# Mutational analysis of a minibinder against acyl-CoA thioesterase

The target is acyl-CoA thioesterase, with the sequence: MTPRQLELPRTRIPDLPLVDFTVQVEVQAMHINEAHHLAFTAIPVMLDQVRKAWFARHGMDEQHLDGAGVIVADLQAQYQSEAHLGETLRVDMMVADVGQRSCQLLYRVAESASGRMVARARTALVFFDYRNKQAVPVPACVLGLLGSTPE

The starting minibinder has the sequence: SDYEYEVFPVEPPENGDYKYFLVRMRKSPSDKNPTYTVLIFPKNPPPESLETIKKYEKEFGGIDFLGYFS

Folding the sequences together gives this model.
Amino acid sequence: MTPRQLELPRTRIPDLPLVDFTVQVEVQAMHINEAHHLAFTAIPVMLDQVRKAWFARHGMDEQHLDGAGVIVADLQAQYQSEAHLGETLRVDMMVADVGQRSCQLLYRVAESASGRMVARARTALVFFDYRNKQAVPVPACVLGLLGSTPE
Amino acid sequence: SDYEYEVFPVEPPENGDYKYFLVRMRKSPSDKNPTYTVLIFPKNPPPESLETIKKYEKEFGGIDFLGYFS
Repeated sequence: MTPRQLELPRTRIPDLPLVDFTVQVEVQAMHINEAHHLAFTAIPVMLDQVRKAWFARHGMDEQHLDGAGVIVADLQAQYQSEAHLGETLRVDMMVADVGQRSCQLLYRVAESASGRMVARARTALVFFDYRNKQAVPVPACVLGLLGSTPE
Repeated sequence: SDYEYEVFPVEPPENGDYKYFLVRMRKSPSDKNPTYTVLIFPKNPPPESLETIKKYEKEFGGIDFLGYFS
């Protein structure tokens, strides 16, 4: 619990004290703007996919979490360097600041071969029961993921 | 604060339910290495999002983000 209490959001996104999930993502043409740089919207798109992949790795669908679904309350992406077509990015993710009905995801995006920091990001999730139209406690299936150490 | 902040509303790549903001942070107008942050909020922010928006207004030099939602 203590390593996960980062008191987010912040203007400067902190380093991840631990990593719950890692995936590699290739920079593709759809991520590149006309100036041949990573588009400012590319990281949010990649992170949406990374979050869904994290749930899917555990056989979970983010819209069917013990009768609840995920709502994205906001996203913050802080860019630190450029990325180029064909580079491979390592995306590290952790769950932080678990509240009663919410949590945050913290990300670190680096170029895989060199370790060059590309971006840091944060998103806030609220767990929601669409049937009753109200926020609900963080599902037990999600809490169960946080005690595990990846092998 | 010691930084200059400027906000630019940005067209989202898809889905019209969110607002995107690009925030540039510079130490001075001549800073050749500004920091860019993308912020994304629901168009109709629930209370949790409103709390975050207000915090960002303070932390990003008093930018009136709430003004984009009225």

All structures and changes in binding described here are computed predictions, not laboratory measurements.

## 1. Candidate K55R

For K55R, binding is expected to hold at about the level of the starting design, which remains the baseline. K55, in the binder's helix, rests against target P9, whereas the arginine only grazes target L8. The mutation keeps a long, positively charged side chain beside this target loop, which may be why the shift in contact matters little.

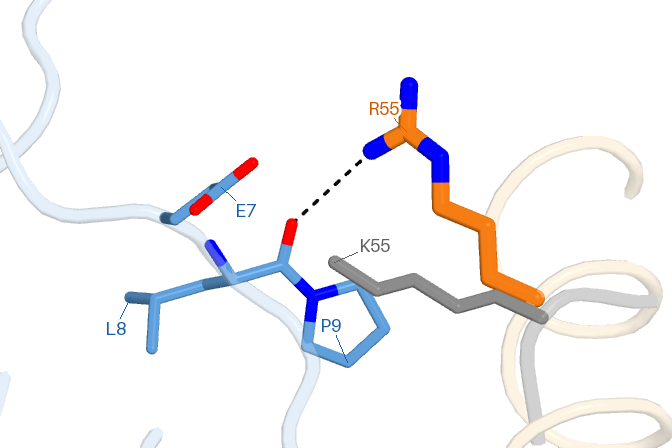
K55R is shown beside target E7, L8 and P9, with the old side chain in gray, the new one in orange and target residues in blue. In every panel, a dashed line is a polar contact in that particular model; a bond that most other predictions lack is treated as absent in the text.

## 2. Candidate V38W

When V38W is introduced into the baseline, predicted binding is greatly weakened, and the mutation is dropped. V38 lies on the binder's third strand, where its backbone hydrogen-bonds to that of target A77 and its side chain fits against target F40 and Y79. The candidate cannot be placed reliably on the target. A plausible inference is that the indole ring is too large to fit while the strands stay paired.

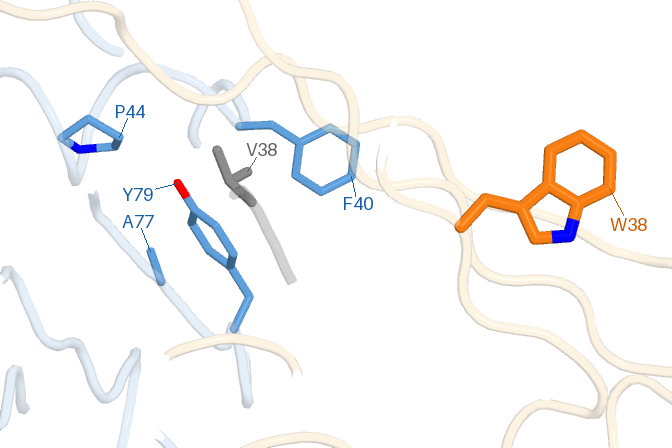
V38W is shown with target F40, P44, A77 and Y79, with the candidate laid onto the earlier design's pose.

## 3. Candidate K55E

Set against the baseline, the K55E candidate is predicted to bind far more tightly, and it becomes the new baseline. The glutamate gives up the lysine's contact with target P9 and lightly touches target R10. Elsewhere, binder T37 comes to rest on target Q76, while binder Y56 gains contact with target T11 and loses its hydrogen bond to target R122.

An acid probably suits the neighbourhood of target R10 better than either lysine or arginine does. The direct contact is faint in this structure, however, so the explanation rests mainly on charge.

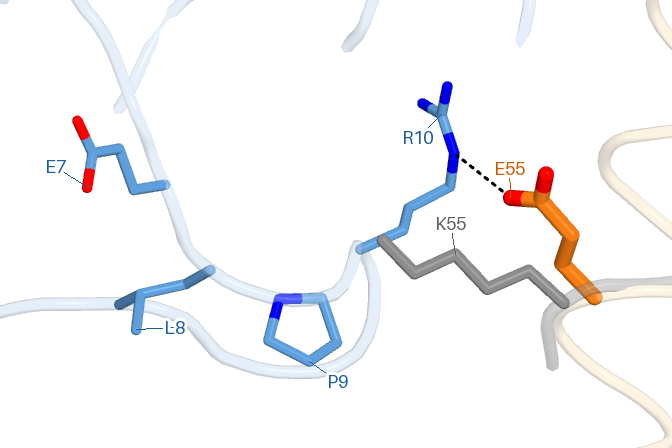
K55E is shown beside target E7, L8, P9 and R10.

## 4. Candidate F60I

With F60I in place, predicted binding falls, and the baseline keeps its phenylalanine. F60, in the loop after the binder's helix, only brushes target Q76, and the isoleucine makes a similarly faint contact with target T11. Binder E59 also gains packing against target P9. These small changes do not explain the loss.

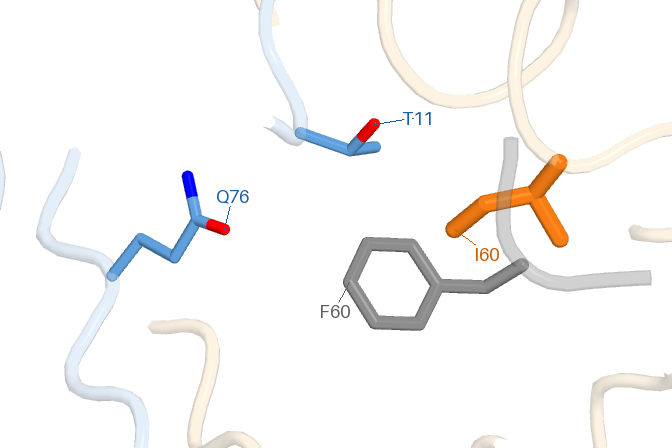
F60I is shown with target T11 and Q76.

## 5. Candidate E11L+L22A

Compared with the baseline, E11L+L22A ranks far lower for predicted binding, and neither mutation is kept. Binder loop position 11 skims target T41 with either side chain, and position 22, on the second strand, still meets target F40 as alanine. Binder Y56 trades its contact with target T11 for a hydrogen bond to target R122, and binder E59 settles against target R10. Alanine probably covers the aromatic ring of target F40 less well than leucine, but its effect cannot be separated from that of E11L.

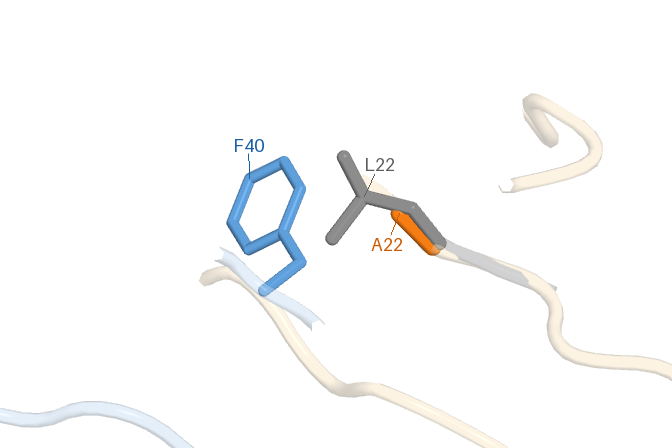
L22A is shown beside target F40.

## 6. Candidate S49A

With S49A introduced, the modelled affinity for the target falls, so serine is retained. At this position in the binder's helix, both side chains make only marginal contact with target A73. In the starting design, however, S49 hydrogen-bonds to the backbone of that residue. Losing the hydroxyl may remove this option, although the bond is not evident in the present baseline.

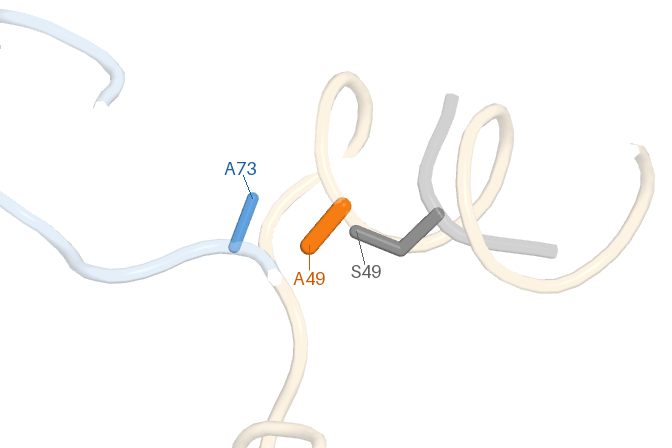
S49A is shown beside target A73.

## 7. Candidate I40W

For I40W, binding is expected to fall sharply, and the baseline stands. Binder I40, on the third strand, pairs its backbone with target L75 and lays its side chain against target P44 and L75. No dependable bound arrangement emerges for the candidate. A broad, rigid ring may be hard to accommodate between the target's helix and strand.

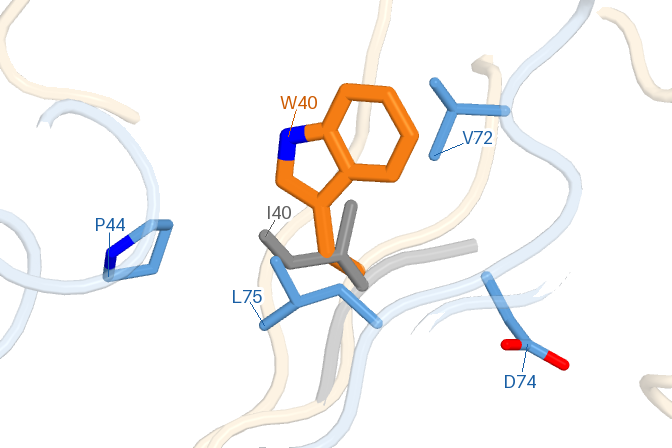
I40W is shown with target P44, V72, D74 and L75.

## 8. Candidate T52I

When T52I is introduced, predicted binding improves, and the baseline becomes K55E+T52I. T52, in the binder's helix, lies against target R10 and D74. Isoleucine preserves these contacts and also reaches target A73. Both side chains branch at the beta carbon, but isoleucine is larger and lacks the hydroxyl. The gain probably reflects fuller packing against the target strand, where even charged residues offer some nonpolar surface.

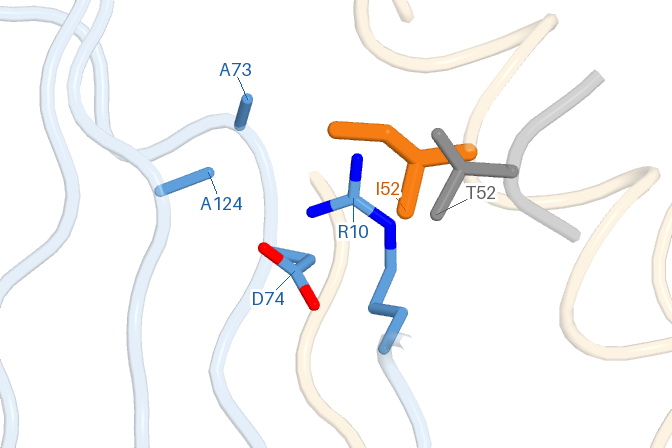
T52I is shown with target R10, A73, D74 and A124.

## 9. Candidate T37L

With T37L in place, predicted binding stays about level, and the mutation is not carried forward. Either side chain at this third-strand position lies across target Q76 and Q78. Binder V10 takes over from L22 in contacting target F40, and binder E59 gains a hydrogen bond to target T11. Meanwhile, binder Y20 and Y56 lose their packing against target P44 and D74, respectively. These gains and losses may roughly cancel.

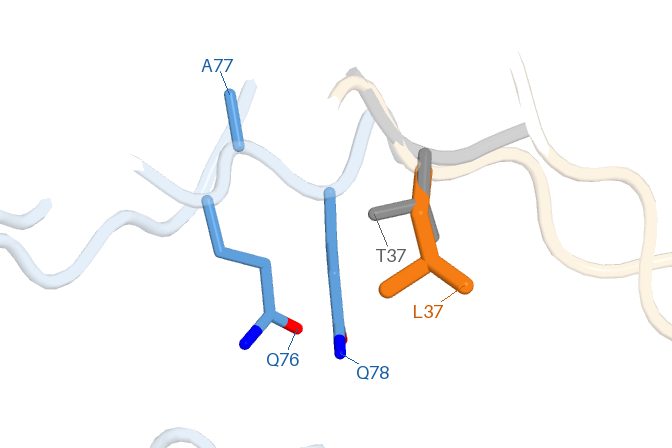
T37L is shown with target Q76, A77 and Q78.

## 10. Candidate Y56N

Benchmarked against the baseline, Y56N ranks far lower for predicted binding and is discarded. From the binder's helix, Y56 presses against target R10, D74 and Q76 and hydrogen-bonds to D74 and Q76. Asparagine forms hydrogen bonds to target R10 and D74 but supplies none of the ring's packing.

The effects spread, as binder Y36 and S49 lose their hydrogen bonds to the backbone of target Y79 and A73, and binder I52 leaves target R10. New contacts from binder M25, P46 and E48 to target T11, F128 and A135, respectively, do not compensate. The tyrosine appears to help seat the whole binder.

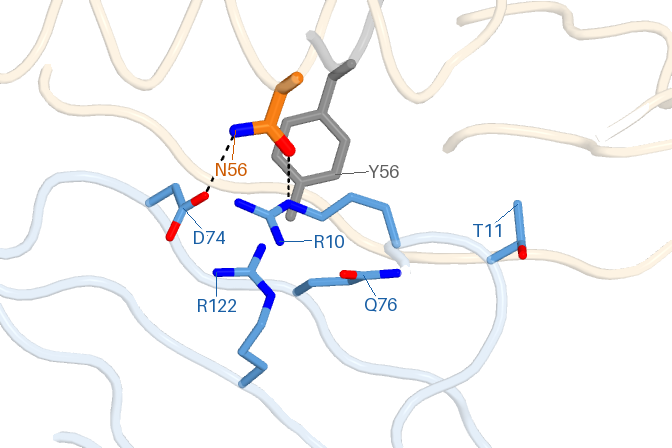
Y56N is shown with target R10, T11, D74, Q76 and R122.

## 11. Candidate E11D

With E11D introduced, computed affinity holds roughly steady, and the baseline is unchanged. Binder E11 only just reaches target T41 from its loop, and the shorter aspartate has no consistent contact with the target. That light touch therefore seems dispensable, at least when the negative charge is preserved.

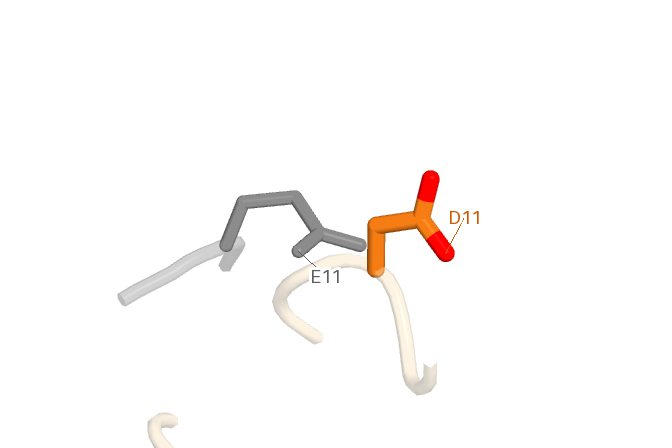
E11D is shown with the old binder laid onto the new pose, and no target residue is close enough to be drawn.

## 12. Candidate P42W

For P42W, a large fall in binding is expected, so proline stays. P42, on the binder's third strand, sits lightly against target V72 and A73. The candidate's position on the target is too uncertain for its contacts to be interpreted. Since the original contacts are slight, proline may matter chiefly for its compact shape and its restraint on the backbone.

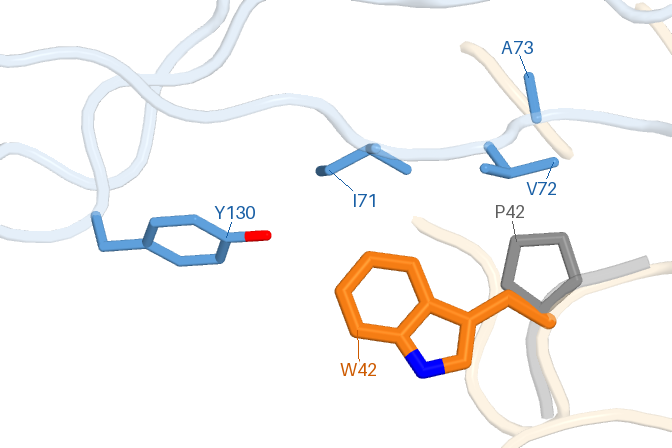
P42W is shown with target I71, V72, A73 and Y130.

## 13. Candidate P13Y+P42M

When P13Y+P42M is introduced, predicted binding is much weakened, and both mutations are dropped. Binder loop position 13 keeps its contact with target T41, while M42 lies against target I71 instead of V72 and A73. Binder Y20 and I52 lose their packing against target P44 and R10, and binder S49 loses its hydrogen bond to the backbone of target A73. Removing the prolines may loosen the binder's shape, although neither mutation can be blamed alone.

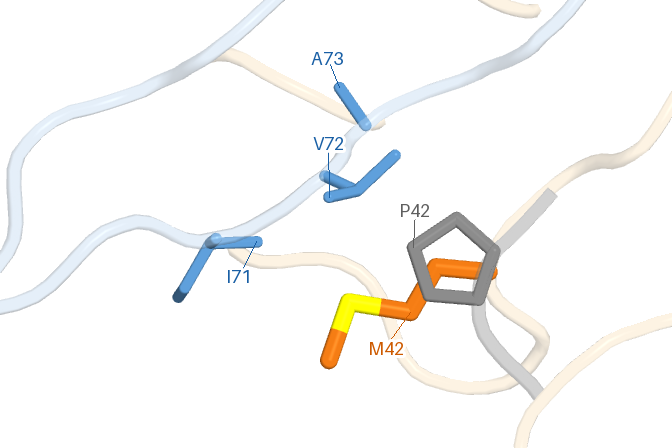
P42M is shown with target I71, V72 and A73.

## 14. Candidate V10I+Y36K

Relative to the baseline, V10I+Y36K is predicted to bind far more weakly and is set aside. Binder V10, in a loop, grazes target T41. Binder Y36, on the third strand, leans on target F40 and pairs its backbone with target Y79. The candidate has no trustworthy placement on the target. Replacing an aromatic ring with a charge beside target F40 is a plausible cause, but V10I is not tested separately.

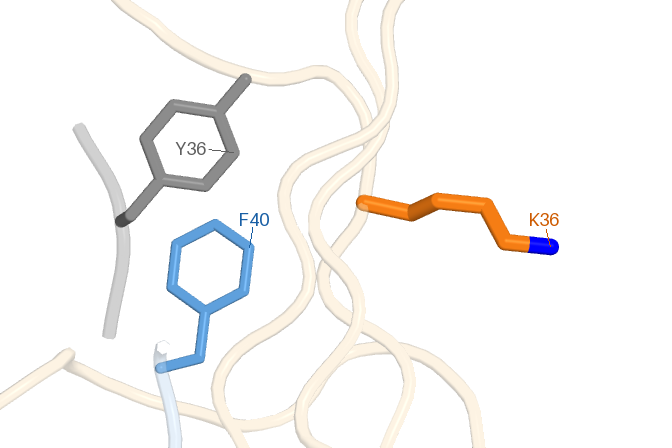
Y36K is shown beside target F40, with the candidate laid onto the earlier design's pose.

## 15. Candidate Y36I+I40T

With Y36I+I40T in place, predicted binding falls steeply, and neither mutation is kept. Both third-strand positions retain their backbone hydrogen bonds, to target Y79 and L75 respectively. However, binder I36 no longer packs against target F40, nor binder T40 against target P44 and L75.

Binder V10 gains contact with target F40, and target Q78 gains packing from binder T35 and a hydrogen bond from binder T37, without offsetting the loss. Taken together, the mutations suggest that strand pairing needs support from the side chains.

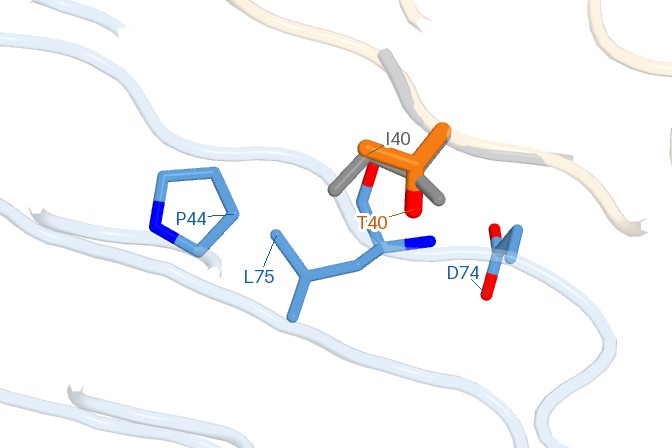
I40T is shown with target P44, D74 and L75.

## 16. Candidate E48L

Against the baseline, E48L ranks far lower for predicted binding, so glutamate is retained. E48, in the binder's helix, rests on target V126. Leucine might seem a natural partner for valine, yet the candidate settles into no reliable bound arrangement. The original contact does not account for this result.

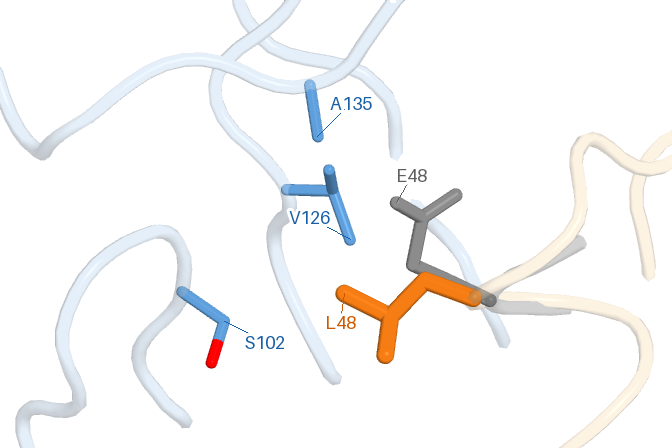
E48L is shown with target S102, V126 and A135.

## 17. Candidate I40W

With I40W introduced again, now into a baseline carrying T52I, modelled affinity falls sharply and the mutation is discarded. This time the contacts can be read. Binder W40 keeps the backbone hydrogen bond to target L75 and spreads across target F40, P44, L75 and A77, while binder F60 gains contact with target R10.

However, binder Y20 and L22 lose their hold on target P44 and F40, and binder Y36 loses its backbone pairing with target Y79. The rigid ring appears to make its own contacts at its neighbours' expense.

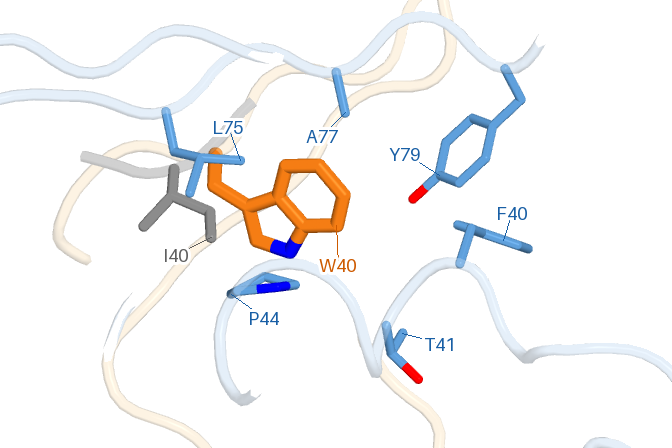
I40W is shown with target F40, T41, P44, L75, A77 and Y79.

## 18. Candidate Y18I+P42R

For Y18I+P42R, binding is expected to fall greatly, and the baseline is kept. Y18, on the binder's second strand, lies against target V72, whereas isoleucine makes no lasting contact. Binder R42 only skirts target I71 and V72. Either mutation could be responsible, although every candidate that replaces P42 fares much worse, consistent with a structural role for the proline.

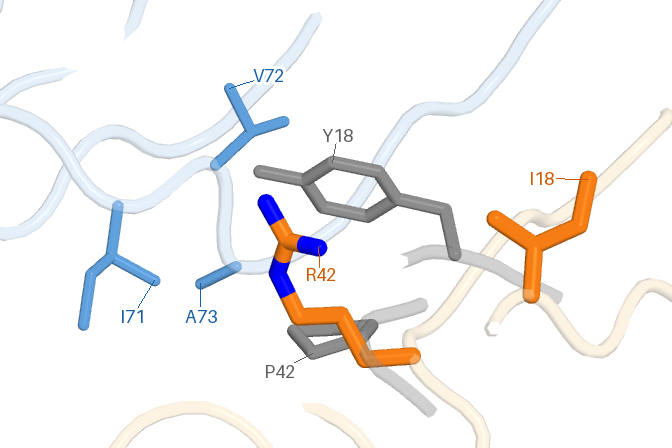
Y18I+P42R is shown with target I71, V72 and A73.

## 19. Candidate V38I+I40R

When V38I+I40R is introduced, predicted binding improves, and both mutations join the baseline. Binder I38 keeps the valine's packing against target F40 and Y79 and its backbone bond to target A77, so this modest enlargement is accommodated. Binder R40 gives up target P44 but retains both packing and backbone pairing with target L75. It also forms a salt bridge with target D48, despite approaching the like charge of target R51.

Unlike tryptophan or threonine, arginine has a long, flexible stem that can lie along a nonpolar surface and deliver a charge beyond it. The salt bridge is a plausible source of the gain, but neither mutation is tested alone, so the credit belongs to the pair.

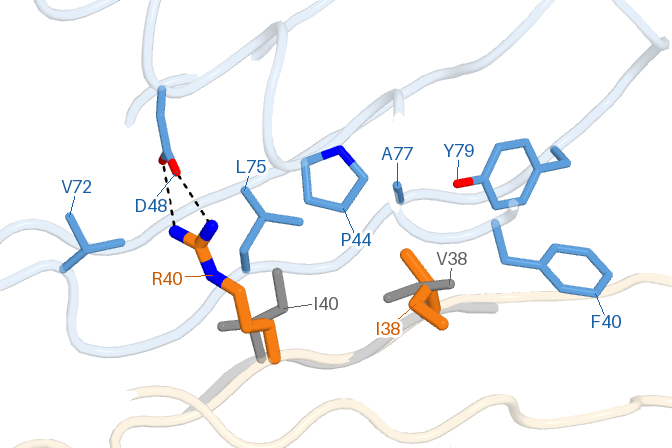
V38I+I40R is shown with target F40, P44, D48, V72, L75, A77 and Y79.

## The final design and what the target favors

The best design carries V38I+I40R+T52I+K55E. It is predicted to bind far better than the starting design, and its interface is modelled with confidence.

Its sequence is: SDYEYEVFPVEPPENGDYKYFLVRMRKSPSDKNPTYTILRFPKNPPPESLEIIKEYEKEFGGIDFLGYFS

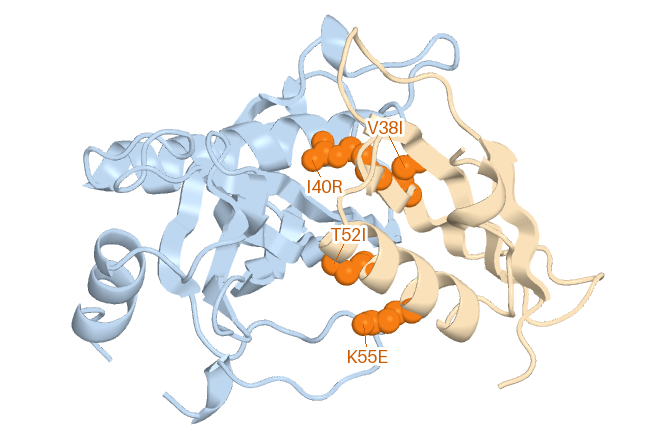
The final complex is shown with the target in pale blue, the binder in pale orange and the side chains that differ from the start as orange spheres.

The predictions favor a binder strand whose positions 36, 38 and 40 pair with the backbone of target Y79, A77 and L75. Position 38 suits a modest, branched, nonpolar side chain against target F40 and Y79. Position 40 suits one that packs along target L75, either isoleucine or, alongside V38I, an arginine that reaches target D48. Proline is favored at binder position 42. Binder P13, Y18, L22 and Y36 also seem worth keeping, although the evidence for each comes only from paired mutations.

On the binder's helix, the predictions favor isoleucine at 52 and tyrosine at 56, both against target R10 and D74. They prefer glutamate to a positive charge at 55, where it forms a salt bridge with target R10 in the final design. They also favor keeping binder S49, which hydrogen-bonds to the backbone of target A73, as well as binder E48 and the loop residue F60, whose contributions remain unexplained. T37L and E11D make little predicted difference.

The changes to avoid, by these predictions, are tryptophan at binder positions 38, 40 or 42, loss of the ring at 56, and combinations that preserve strand pairing while stripping away the side-chain packing around target F40 and L75.